User: What surface does this 77-residue minibinder cover on its target, a glyoxalase-related protein domain-containing protein?

Target: MTMATLTVDELKSQAKRLRDALGAAGTPLTHSAALEMVAKSHGARDWNTIAAKAARSDNAELPPIAVGAVVTGRYLGQPFIGTVLALSRLSDSSYYRITMHFDEAVDVVTFDSFSAFRKRVTGTIDGKGVSPQRTSNGKPQIELDL

Starting binder: SNEEAIARAKLKIRTLKRQIKTNIKLLDRVIQSQRAAGGKNKDVYDRTIASIVATILKLYVLLKWYEKMLFQAEDNQ

A model of the two together, with the target as the first chain:
Amino acid sequence: MTMATLTVDELKSQAKRLRDALGAAGTPLTHSAALEMVAKSHGARDWNTIAAKAARSDNAELPPIAVGAVVTGRYLGQPFIGTVLALSRLSDSSYYRITMHFDEAVDVVTFDSFSAFRKRVTGTIDGKGVSPQRTSNGKPQIELDL
Amino acid sequence: SNEEAIARAKLKIRTLKRQIKTNIKLLDRVIQSQRAAGGKNKDVYDRTIASIVATILKLYVLLKWYEKMLFQAEDNQ
């Protein structure tokens, strides 16, 4: 299990939104109960564990995304939102192999005359979530928003 | 076309809002059941709640992204 790249503030925002929604539905939730629910939804043992991890950062480290995490970015320059299906570190390197399923198919044709749609992609990314491969226009094959 | 992109985004946003509402209602029922159980089956309730919350949070991320796409598409009109 890998925590997403969410900051402590983003995690707290998730907890507030959840608390507000449940309160509107008729179930009051304390601030701390909402934080614990968010922590457990990300697979963490408790709020203190996920908050401590979220406070740390390392630009050379693989983004803390897990299989099943929702990610956004560009694929061949085209914006996407999708789910990580697989993620593994390539042996003895700072590169990773990632497979994603896009929520909606992405048109990967760079010519105006035709469309070619991709919904599942596999590629290579570095620790910042950026592919070393480039299109003829210089855009990374994959560029994650981390 | 831009008009088609706007229509698709609006439909997706409407669907996501309905899914969020449904999952919030489900979570509400599970929490009430947990409270009525008085600590029995704690691990089952914890896992079920975590799963529903994960679904809700994913839906909010999708909703925010499609709302951004709609704003951008409408800004290009």

Expert: Its two helices cover a helical patch of the target, where nonpolar L18, L22 and M37 are flanked by charged R17 and K40. They also reach the target's strands around V70 and I81 and its acidic loop residues D103 and E104. All structures here are computed, so every effect on binding is a prediction rather than a measurement. Each round edits the best binder so far, called the parent.

User: Any predicted binding penalty from K64→D?

Expert: None; it's a large predicted bonus. The lysine, on binder helix 2, has no steady partner, whereas aspartate forms a salt bridge with target R17. Binder I56 also settles against target L18. Replacing a positive charge with a negative one beside an arginine probably explains the gain. D64 carries forward.

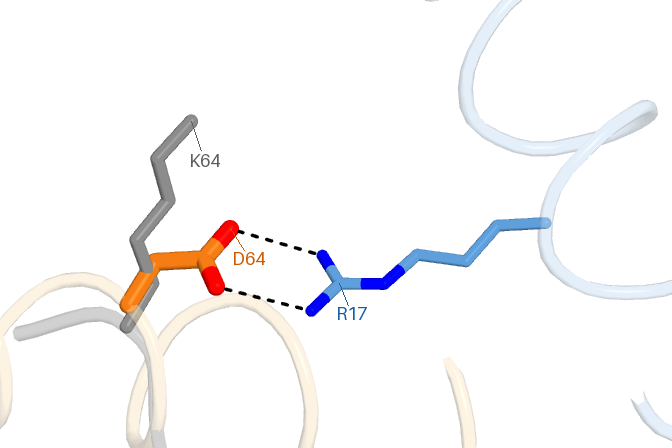
K64→D beside target R17, with the old side chain gray, the new one orange and target residues blue. These views use one predicted model apiece and draw its polar contacts as dashes; a bond that most other predictions lack is treated as absent in the text.

User: Should I expect D64→Y to leave binding intact, or change it?

Expert: Expect a change for the worse. Neutral tyrosine gives up the salt bridge to target R17 and finds no lasting contact of its own. Packing shifts elsewhere too, but the missing charge pair is the likeliest cause. D64 stays.

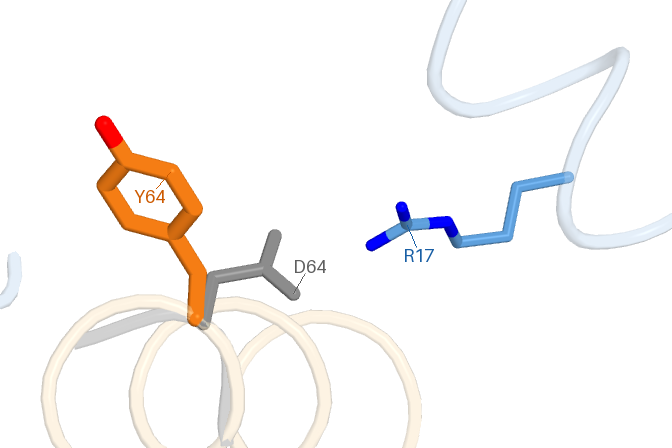
D64→Y beside target R17.

User: Would A50→T be a step backward?

Expert: No, the prediction is more like standing still. Both residues rest against target K40 from helix 2. That lysine loses its salt bridge with binder D46 but also its unfavorable closeness to binder K42, so the effects may cancel. The parent keeps alanine.

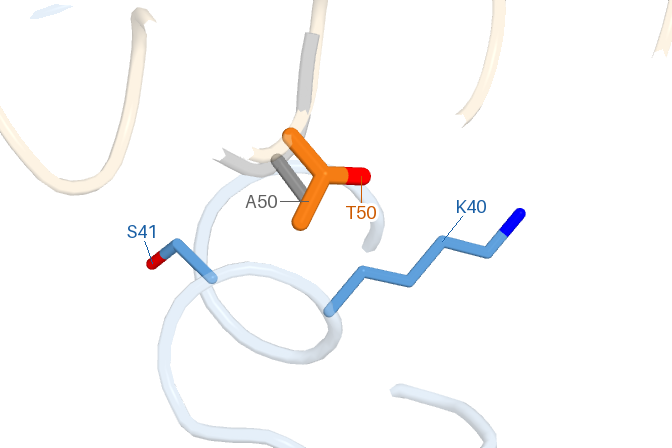
A50→T with target K40 and S41.

User: I'm curious whether L57→V leaves the target bound more firmly in the model.

Expert: No, less firmly, as modeled. Leucine reaches from helix 2 to target Q14 and V38, while the shorter valine reaches only Q14. Reduced packing may be responsible, along with valine's poorer fit to helical backbones. L57 stays.

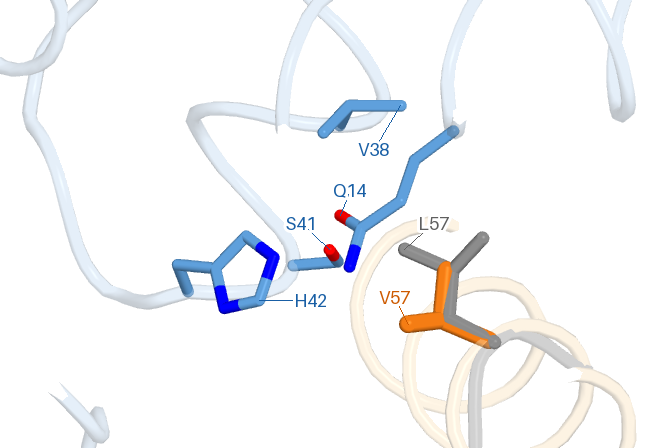
L57→V among target Q14, V38, S41 and H42.

User: Does L63→W bring about stronger predicted binding than the parent's?

Expert: No; predicted binding matches the parent's. Either side chain on helix 2 only grazes target R17, so the larger ring apparently finds little to cover. The edit is dropped.

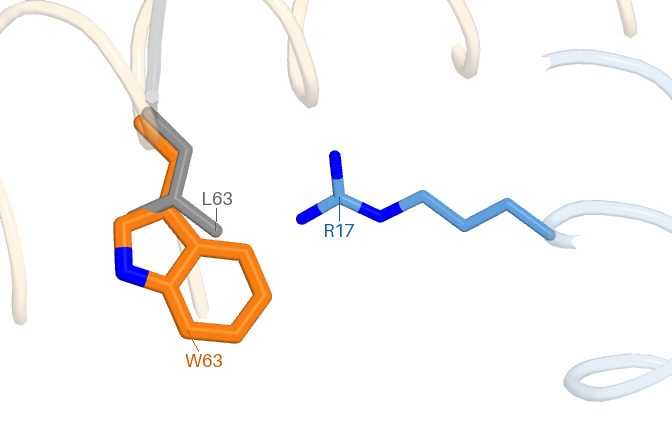
L63→W near target R17.

User: Is it true that I56→T would leave modeled binding unaffected?

Expert: Yes, essentially unaffected in the model. The smaller, more polar threonine loses isoleucine's contact with target L18, suggesting that this piece of helix 2 packing is dispensable. The parent is unchanged.

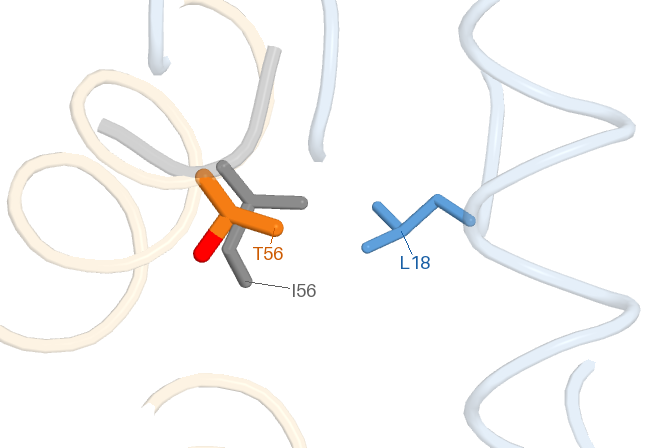
I56→T near target L18.

User: Any computed binding penalty from V53→M?

Expert: Yes, a large computed penalty. Valine on helix 2 nestles among target L18, M37 and S41. Methionine adds target V38, but binder I31 and I49 both lose target M37, and binder D46 loses its bridge to target K40. The longer chain probably crowds a snug site and displaces its neighbors. V53 stays.

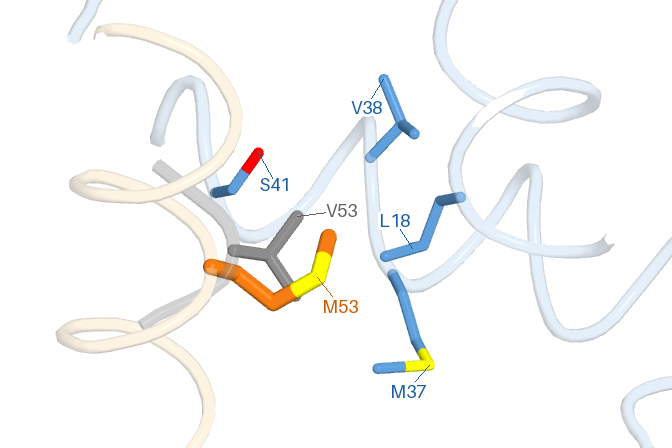
V53→M among target L18, M37, V38 and S41.

User: Should I expect D64→E to preserve binding, or change it?

Expert: Change it, for the worse, by prediction. Glutamate keeps the negative charge yet fails to hold the salt bridge with target R17, and binder I56 comes off target L18. One extra methylene seems to misplace the carboxylate, so the parent retains aspartate.

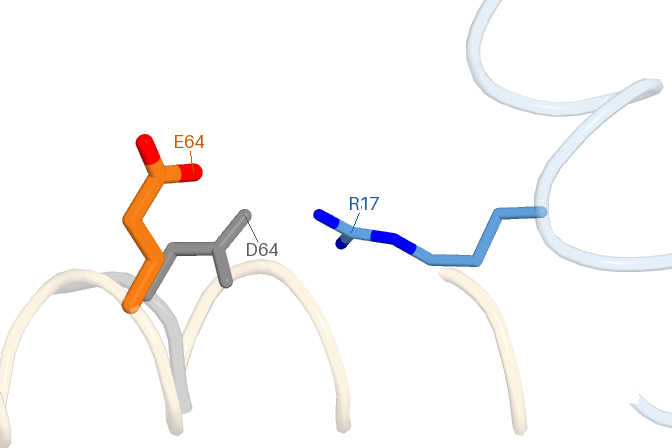
D64→E beside target R17.

User: Would Y60→W set this binder back?

Expert: No, it's a predicted step forward. Tyrosine on helix 2 lies against target R17 alone, while tryptophan also covers target L18 and A21. Its broader ring plausibly buries more nonpolar surface, outweighing the contacts that binder I56 and L57 lose with target L18 and V38, respectively. W60 joins D64 in the parent.

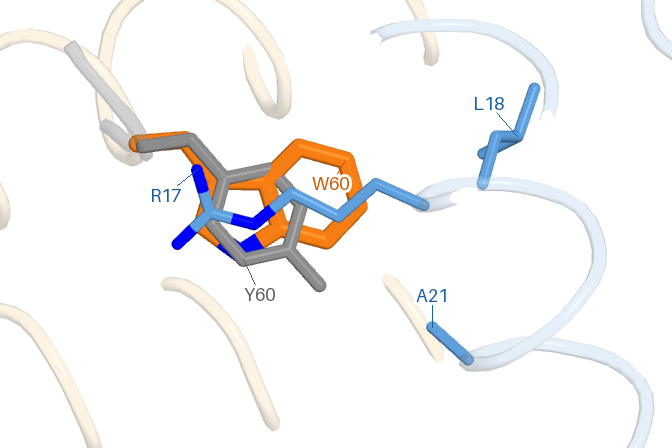
Y60→W with target R17, L18 and A21.

User: I wonder whether A9→Y is predicted to hold the target more firmly than the parent does.

Expert: No, just as firmly, by prediction. Alanine on helix 1 has no steady target contact, and tyrosine merely brushes target E104. Binder R8 gains a salt bridge to that glutamate without evident benefit. A9 stays.

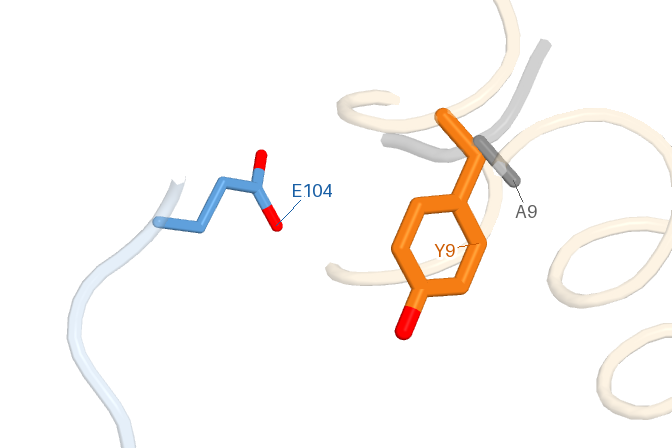
A9→Y near target E104.

User: Does K42→R strengthen computed binding?

Expert: No; computed binding is level with the parent's. The helix 2 lysine sits near another positive charge, target K40, whereas arginine makes no stable contact. That repulsion seems to cost little, and the edit is not kept.

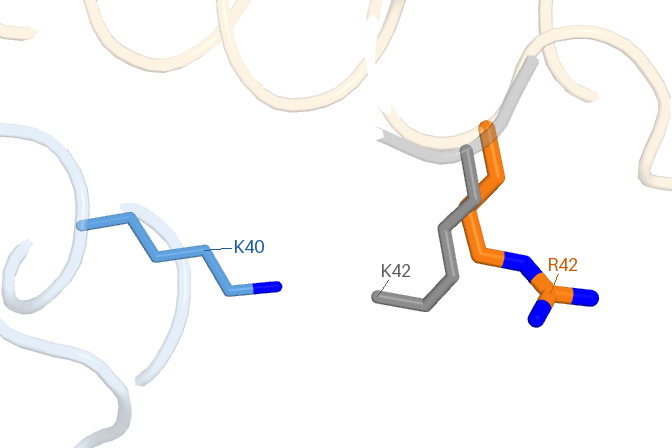
K42→R near target K40.

User: Is it true that W60→D would make no difference to predicted binding?

Expert: No, predicted binding drops sharply. Aspartate touches target R17 and forms a salt bridge with it, but abandons target L18 and A21. Binder D64 also loses its own bridge to that arginine. The edit appears to sacrifice nonpolar packing just to trade one charge pair for another. W60 stays.

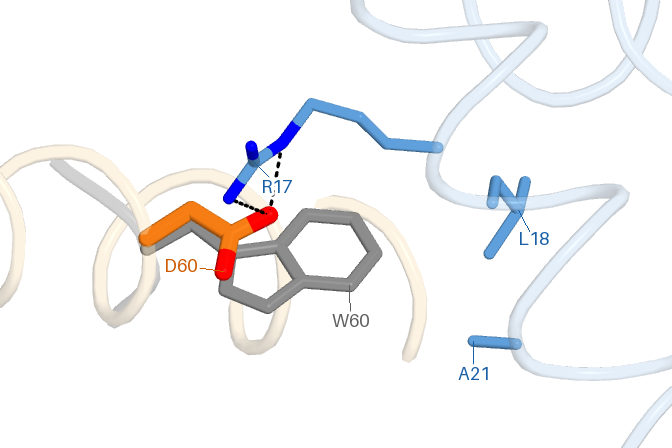
W60→D with target R17, L18 and A21.

User: Any modeled penalty from Y66→H?

Expert: None is predicted, and no bonus either. Histidine on helix 2 retains the hydrogen bond to target D103 and the contact with target E104, but loses tyrosine's packing against target I81 and D103. A new salt bridge from binder K12 to target E104 may compensate. Y66 remains.

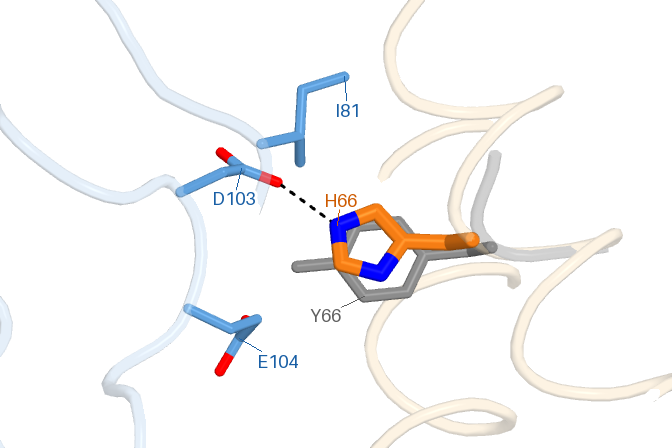
Y66→H with target I81, D103 and E104.

User: Should I expect A50→G to alter binding, or leave it intact?

Expert: Expect it to stay intact. Without alanine's methyl group against target K40, glycine only skims that residue and target S41. Binder D46 now leans on the lysine and binder K42 moves clear of it, perhaps offsetting the loss. The parent keeps A50.

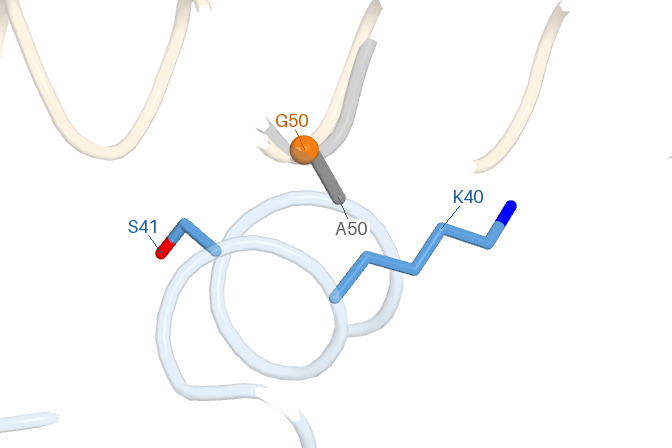
A50→G with target K40 and S41.

User: Would I31→H be a step backward?

Expert: No, the binder is predicted to hold its ground. Isoleucine on helix 1 contacts target L22, T27 and M37; histidine contacts target L29 and M37. Binder D28 picks up target L22, while binder R35 loses its hydrogen bond to the backbone of target P28. This region seems to tolerate some rearrangement, but I31 stays.

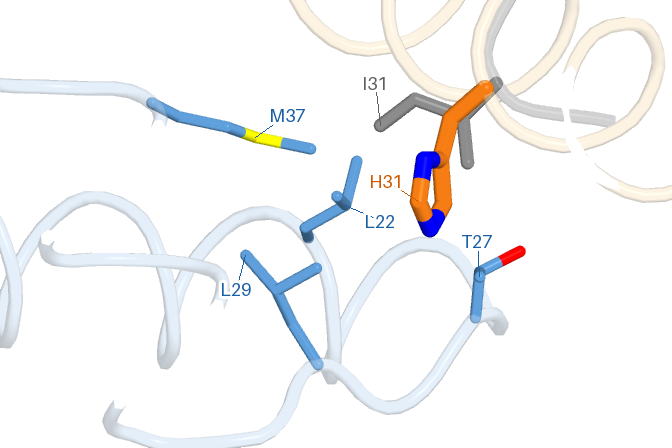
I31→H among target L22, T27, L29 and M37.

User: I'm curious whether L62→R gives a firmer modeled grip than the parent has.

Expert: Yes, firmer in the model. Leucine on helix 2 rests on target I81 and D103. Arginine keeps both contacts and adds packing with target V70, a hydrogen bond to target T83 and a salt bridge to D103. Its long stem and charged tip seem suited to nonpolar strand residues beside an acidic loop. Binder K12 and Y66 let go of target D103, with Y66 hydrogen bonding to target E104 instead. R62 carries forward alongside W60 and D64.

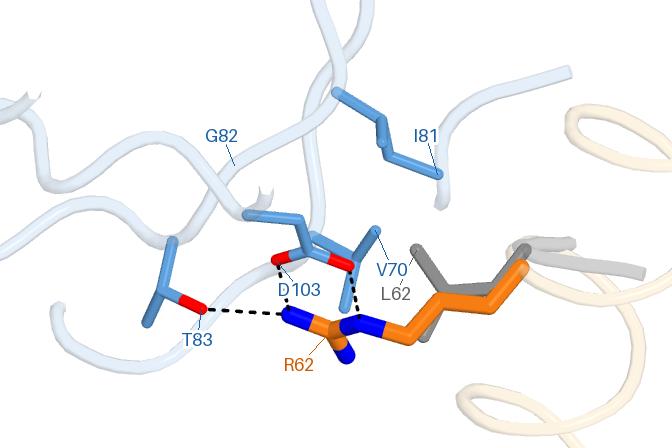
L62→R with target V70, I81, T83 and D103.

User: Does L27→Y bring about stronger predicted binding?

Expert: No, predicted binding weakens. Tyrosine on helix 1 keeps leucine's contact with target L22 and adds target M37. Although some neighbors gain contacts, binder I31 loses target T27 and M37, and binder D28 loses its hydrogen bond to T27. The ring may be pushing aside a better arrangement. L27 stays.

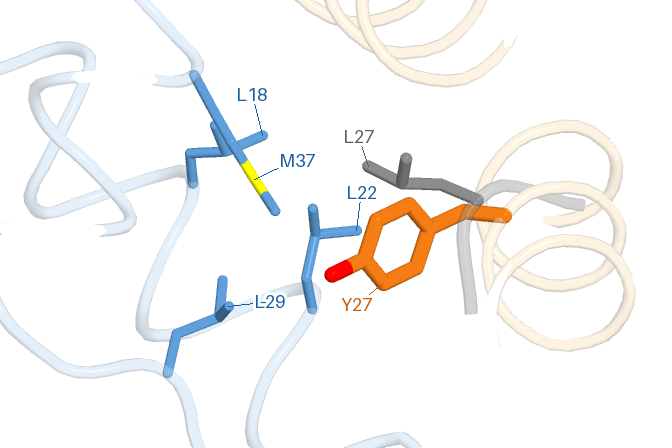
L27→Y among target L18, L22, L29 and M37.

User: With R62 in the parent, is it true that W60→D would leave computed binding unaffected?

Expert: No, computed binding again falls steeply. Aspartate pairs with target R17 and leaves target L18 and A21. In this round binder D64 keeps its bridge, which points to the missing ring as the main cost. W60 stays.

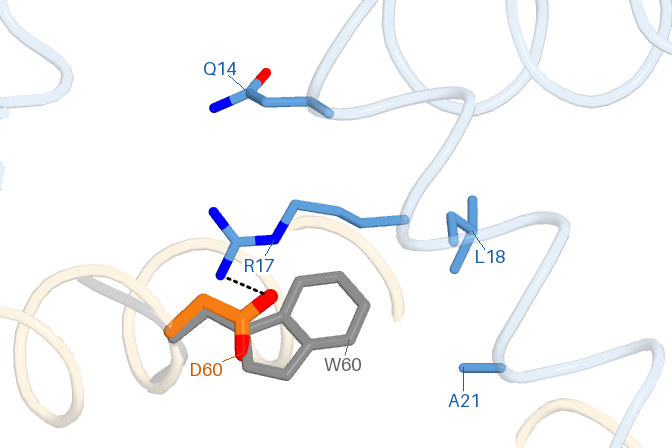
W60→D with target Q14, R17, L18 and A21.

User: Any predicted binding penalty from W60→E?

Expert: Yes, a heavy predicted penalty. Glutamate forms a salt bridge with target R17 but preserves none of tryptophan's packing, and binder D64 loses its bridge. A longer acid appears to be no substitute for the aromatic surface, so the parent stands.

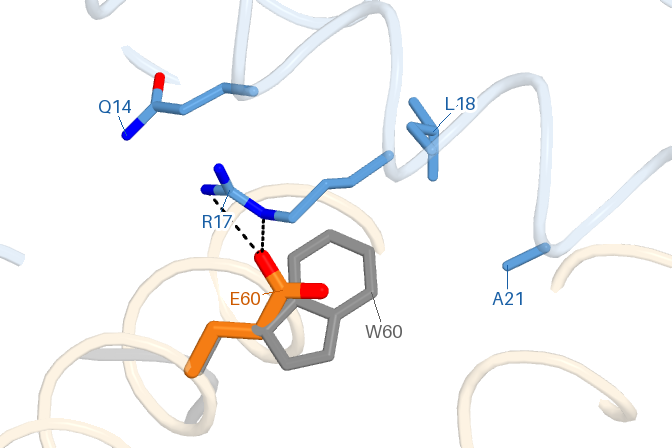
W60→E with target Q14, R17, L18 and A21.

User: Which variant ranks highest overall?

Expert: The one carrying Y60→W/L62→R/K64→D, which is predicted to bind far better than the start, with a confidently modeled interface.

Its sequence: SNEEAIARAKLKIRTLKRQIKTNIKLLDRVIQSQRAAGGKNKDVYDRTIASIVATILKLWVRLDWYEKMLFQAEDNQ

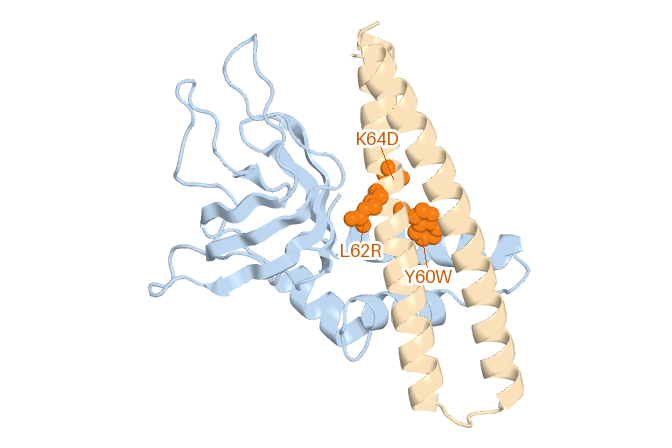
The whole final complex, with the target pale blue, the binder pale orange and the side chains of Y60→W/L62→R/K64→D as orange spheres.

User: What does this target want from a binder?

Expert: The predictions favor three features on binder helix 2: a broad aromatic ring at 60 over target R17, L18 and A21; aspartate at 64 to pair with R17; and arginine at 62 to span the target's strands and reach its D103. They also favor aliphatic side chains of fitting size, with compact valine at binder position 53 and leucines at 27 and 57. Binder W65 covers the strands too, though no edit tests its importance.

The edits tried at binder positions 9, 31, 42, 50, 56, 63 and 66 make little predicted difference. The choices to avoid, by these predictions, are acids at 60, lysine, tyrosine or even glutamate at 64, a shorter side chain at 57, and extra bulk at 27 or 53, where a new contact comes at the expense of neighboring ones.